Engineer: The target is a bacterial GIY-YIG domain-containing protein, and the binder is a 92-residue minibinder.

Target sequence: MAMSSEGKTSYFYVLHCRDGTLYAGYTTNLERRLKEHNTGIGAKYTRLKKRRPLRMIYAEAHPSRSAATKAEAAFKKRTRSQKNTFLIEQGIKIPFEKQKTCIIREEPIKDDQHAEKL

Starting design: QRVREIELSARQERRLGEILRERYPDDSPTDAVELRAYLRDDDGDGSVTAAFNFIRRLPAAAAAPGERVIDFSPIVVLDRAEYEEIMRRVDA

How does it sit?

Analyst: It has no well-defined position on the target. Every structure and outcome here is a computational prediction, not a measurement.

Engineer: The first trial is A61S, in a binder loop with no established contacts. Does it gain or lose affinity?

Analyst: Neither; predicted affinity is about unchanged. Ser61 finds no lasting partner on the target.

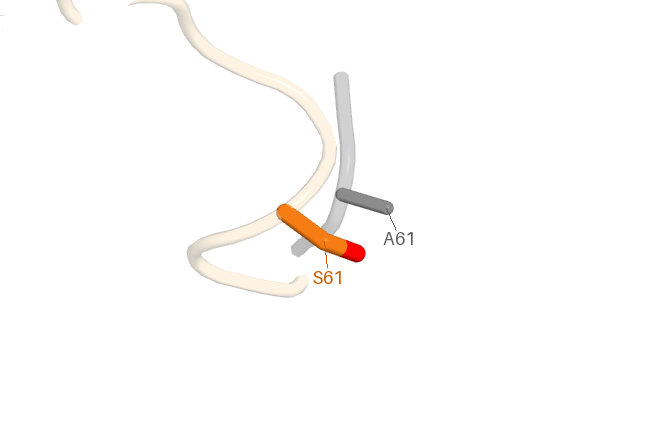
Close-up of A61S, with no target residue near enough to draw; close-ups show old side chains in gray, new ones in orange and target residues in blue. Throughout, dashed lines are the polar contacts of just the one model drawn; the discussion ignores those that don't recur across predictions.

Engineer: F72M changes the binder's third strand, where Phe72 has no assignable partner. Does binding rise?

Analyst: No, predicted binding stays about flat. Methionine is also hydrophobic, and the binder's placement remains uncertain.

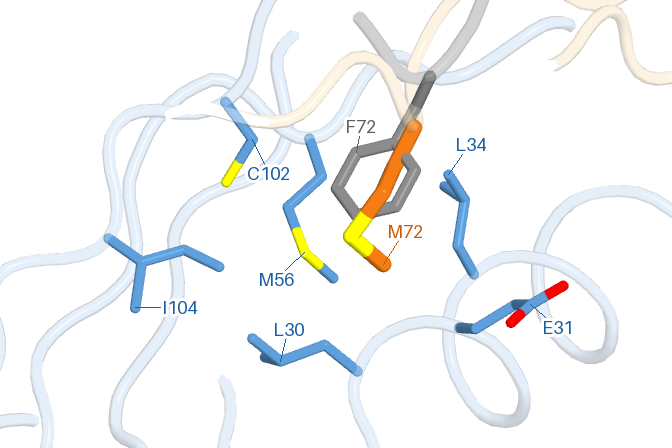
Close-up of F72M with target Leu30, Glu31, Leu34, Met56, Cys102 and Ile104.

Engineer: Suppose Pro74, on that strand and also without known contacts, is replaced in P74E. Is this a poorer binder?

Analyst: Yes, a poorer one in the predictions. Glutamate adds charge and frees the backbone, but with no settled pose, contacts cannot explain the loss.

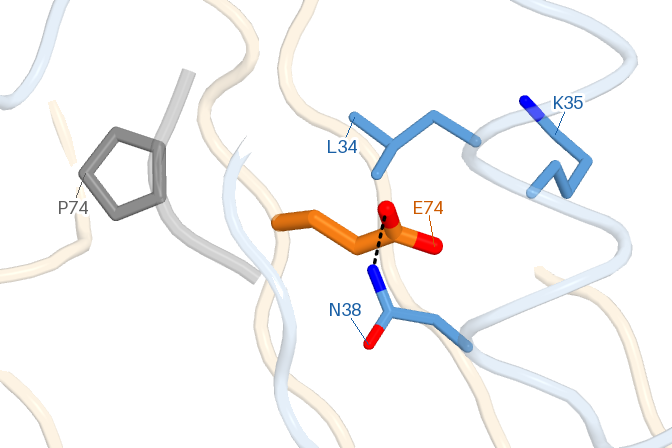
Close-up of P74E, with the old binder laid onto the new pose, near target Leu34, Lys35 and Asn38.

Engineer: Does G66K, at a binder loop glycine with no defined partner, reduce the hold?

Analyst: Yes, the predicted hold is reduced, and the pose stays unresolved. The loop may need glycine's backbone freedom.

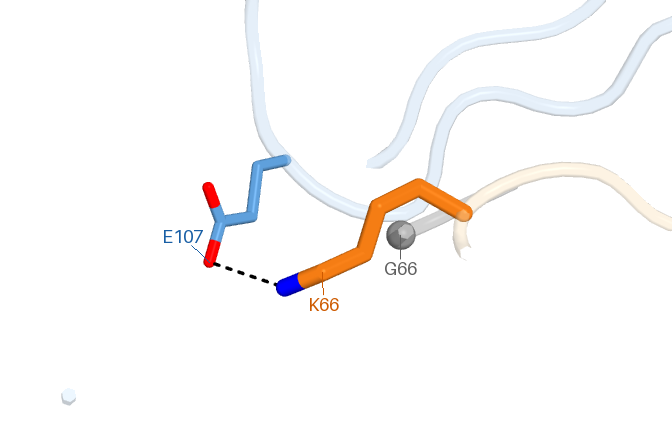
Close-up of G66K with target Glu107.

Engineer: Binder Arg68, in the third strand, has no dependable contacts. Does R68L make a better or worse binder?

Analyst: A worse one, as modelled. Leucine gives up charge and side-chain hydrogen bonding, though the uncertain placement hides whether that matters.

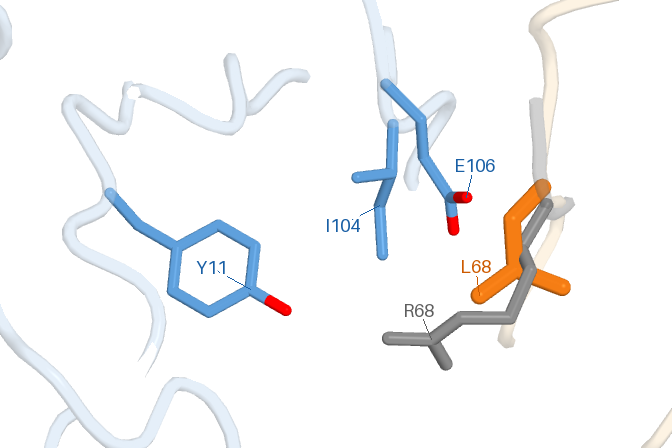
Close-up of R68L with target Tyr11, Ile104 and Glu106.

Engineer: R56E reverses a charge in the binder's second strand, again without known partners. Is affinity gained or lost?

Analyst: It is predicted to lose affinity. There is still no reliable pose to show why.

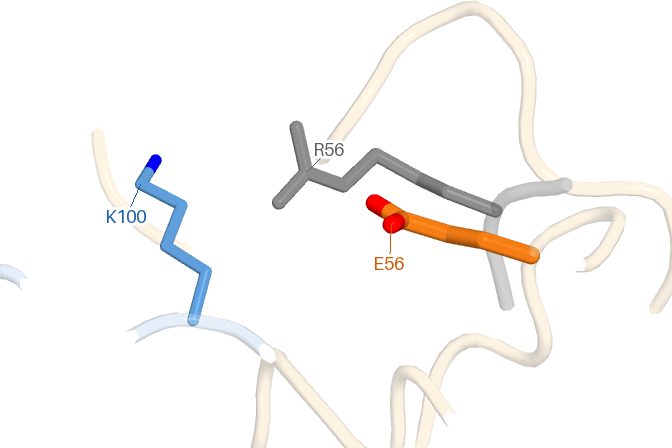
Close-up of R56E with target Lys100.

Engineer: L58R replaces a binder loop leucine with no identifiable contacts. Does binding rise?

Analyst: Yes, predicted binding rises, and L58R joins the parent sequence. The binder now takes a defined position, its third strand pairing with a target strand. Arg58 itself makes no persistent contact, so the benefit is presumably indirect.

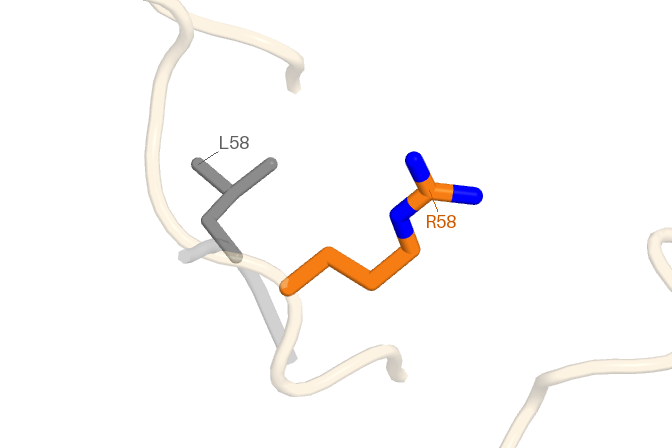
Close-up of L58R, with the old binder laid onto the new pose and no target residue near enough to draw.

Engineer: In this parent sequence, binder Phe72 nestles against target Glu31, Leu34, Met56 and Cys102. Would F72L make a poorer binder?

Analyst: Yes, a poorer one is predicted, and the defined pose disappears. Leucine probably fills this largely hydrophobic patch less well. Methionine looked neutral, but in a design with no settled pose to lose.

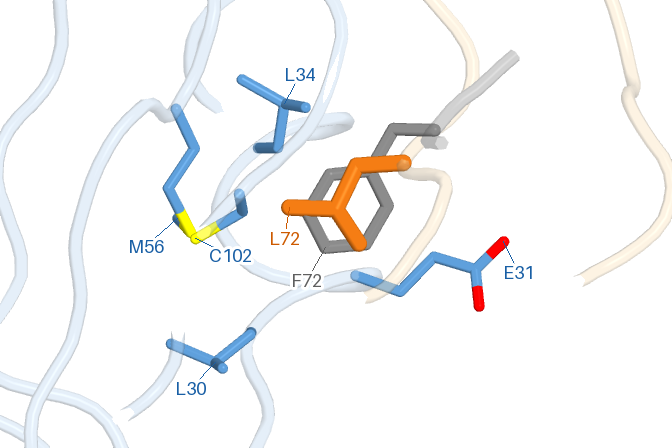
Close-up of F72L with target Leu30, Glu31, Leu34, Met56 and Cys102.

Engineer: A61S returns on the current parent sequence, where Ala61 has no regular contact. Does it reduce the hold?

Analyst: No, the computed hold is essentially unaffected, and Ser61 stays unengaged. Elsewhere, binder Arg40 meets target Arg47 and binder Asp79 meets target Lys49, without evident benefit. Ala61 stays.

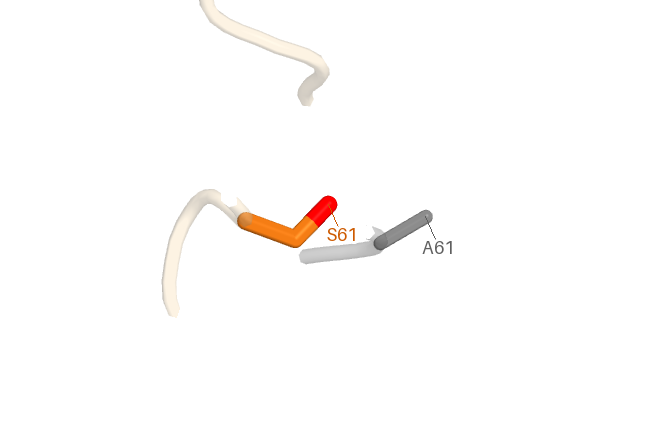
Close-up of A61S, with no target residue near enough to draw.

Engineer: Binder Ile75, in the third strand, rests against target Asn38. Is I75V better or worse?

Analyst: Neither; it is predicted to stay comparable. Valine still reaches Asn38, so the extra carbon seems dispensable. Binder Arg40 touches target Arg47, binder Asp43 forms a salt bridge with it, and binder Ala51 meets target Thr39, but the replacement is not kept.

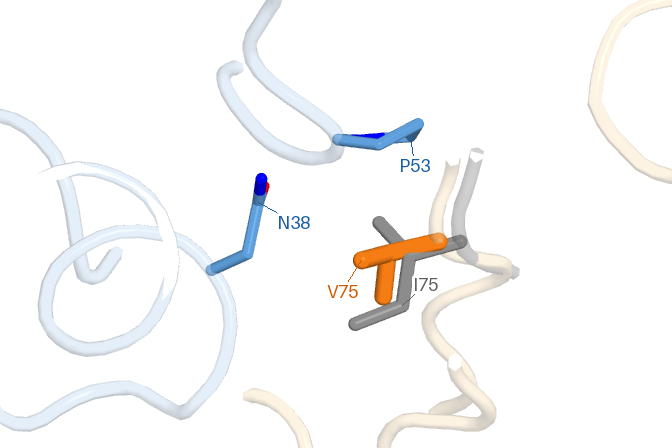
Close-up of I75V with target Asn38 and Pro53.

Engineer: Binder Asp27, in a loop, forms a salt bridge with target Arg55. Does D27V gain or lose affinity?

Analyst: It loses predicted affinity. Valine makes no sustained contact and cannot pair with a charge, so the missing bridge is the likely cause.

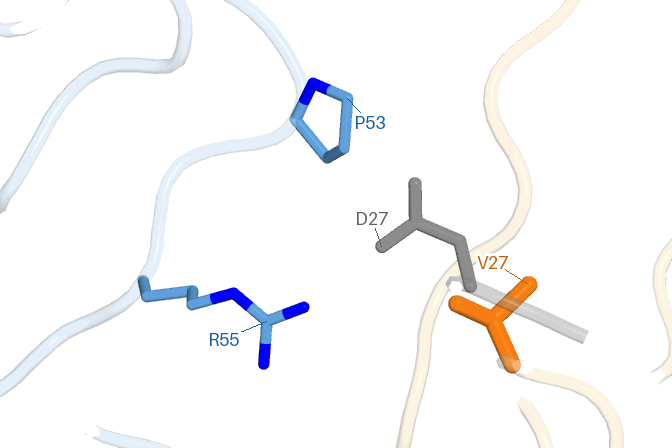
Close-up of D27V with target Pro53 and Arg55.

Engineer: F72Y adds a hydroxyl to the binder ring lying against target Glu31, Leu34, Met56 and Cys102. Does binding rise?

Analyst: No, predicted binding falls sharply, and the placement becomes uncertain. The hydroxyl may crowd the patch or be buried without a partner. Alongside the leucine result, this suggests that both shape and nonpolar character matter.

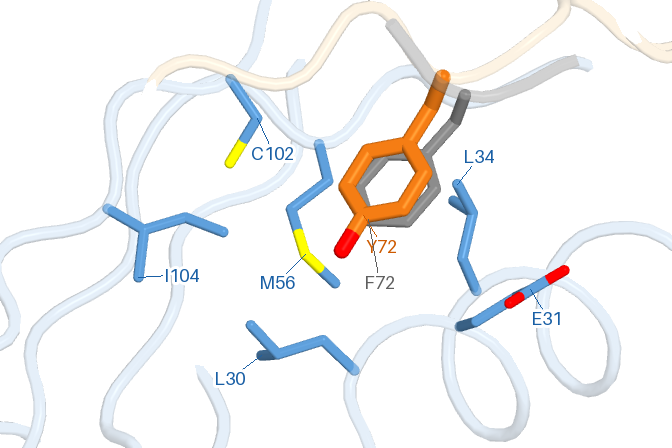
Close-up of F72Y with target Leu30, Glu31, Leu34, Met56, Cys102 and Ile104.

Engineer: Binder Gly66 now makes a backbone-to-backbone hydrogen bond with target Glu106. Suppose G66R is present. Is the binder poorer?

Analyst: Yes, far poorer in the predictions, with no stable pose. Arginine could in principle pair with glutamate, but both it and lysine do badly here. The loop probably needs a shape that glycine adopts more easily.

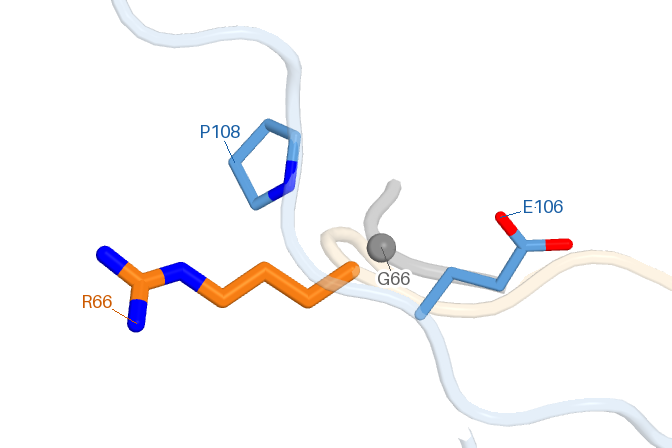
Close-up of G66R with target Glu106 and Pro108.

Engineer: Binder Tyr38, in the first strand, lies against target Lys35 and hydrogen-bonds to it. Does Y38L reduce the hold?

Analyst: Yes, the modelled hold is reduced. Leucine touches target Lys35 and Thr39 but loses the hydrogen bond, and the added contact apparently cannot make up for the ring and its hydroxyl.

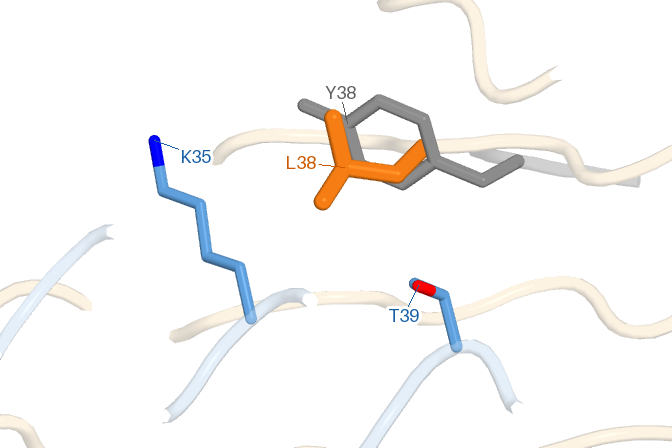
Close-up of Y38L with target Lys35 and Thr39.

Engineer: Binder Arg68 hydrogen-bonds to target Tyr11, pairs backbones with Ile104, leans on Ile104 and Glu106, and forms a salt bridge with Glu106. Is R68P better or worse?

Analyst: Much worse, by prediction, and the binder loses its defined position. Proline lacks the backbone NH used in strand pairing. Like leucine earlier, it also lacks arginine's polar tip, so both losses may contribute.

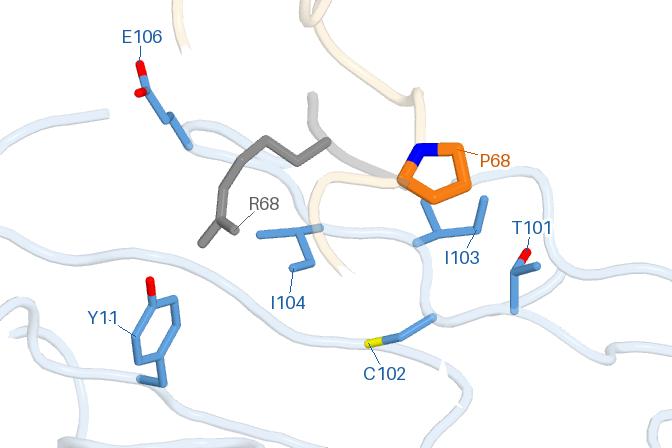
Close-up of R68P with target Tyr11, Thr101, Cys102, Ile103, Ile104 and Glu106.

Engineer: Binder Asn53, in the second strand, has no consistent target contact. Does N53M gain or lose affinity?

Analyst: It gains a great deal of predicted affinity and is carried forward. Met53 reaches target Leu34, plausibly extending the hydrophobic contact around binder Phe72. The pose also shifts: binder Arg40 hydrogen-bonds to the backbone of target Thr39, binder Thr49 touches that threonine, and binder Ala51 meets target Asn38. Binder Ile75 leaves Asn38, and binder Val77 leaves target Arg52 and Pro53. The gain may partly reflect this rearrangement.

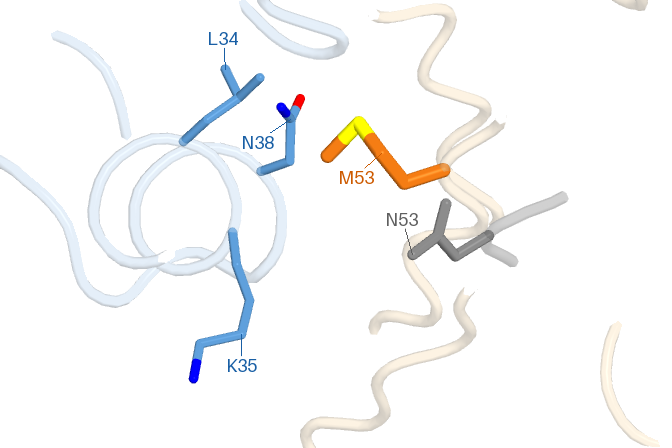
Close-up of N53M with target Leu34, Lys35 and Asn38.

Engineer: Which design is best overall?

Analyst: The one combining L58R and N53M. It has a well-defined modelled interface and is predicted to bind far better than the starting design.

Final design: QRVREIELSARQERRLGEILRERYPDDSPTDAVELRAYLRDDDGDGSVTAAFMFIRRRPAAAAAPGERVIDFSPIVVLDRAEYEEIMRRVDA

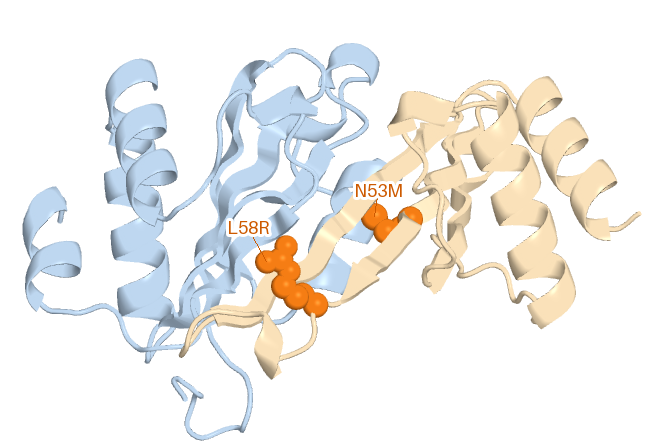
The whole final complex, with the target in pale blue, the binder in pale orange and the side chains changed by L58R and N53M as orange spheres.

Engineer: What does this target want from a binder?

Analyst: The predictions favor backbone pairing along the target's strand, with binder Gly66, Arg68, Ile70 and Phe72 bonded to target Glu106, Ile104, Cys102 and Lys100, respectively. Glycine suits binder position 66, and arginine at 68 also engages target Tyr11 and Glu106.

Beside that strand, they favor hydrophobic cover for target Leu34: phenylalanine at binder position 72, also reaching target Met56 and Cys102, and methionine at 53.

Around the edges, they favor arginine at binder position 58, tyrosine at 38 against target Lys35, and aspartate at 27, although the last two were tested before the pose shifted and their polar bonds are not seen afterward. Binder Arg57 forms a salt bridge with target Glu31, and binder Pro74 lies against target Pro53 and Arg55. Binder Arg40 sits near the like-charged target Arg52, a possible but untested liability.

The predictions argue against lysine or arginine at binder position 66, leucine or proline at 68, leucine or tyrosine at 72, leucine at 38, valine at 27 and, on evidence from before the pose settled, glutamate at 56 or 74.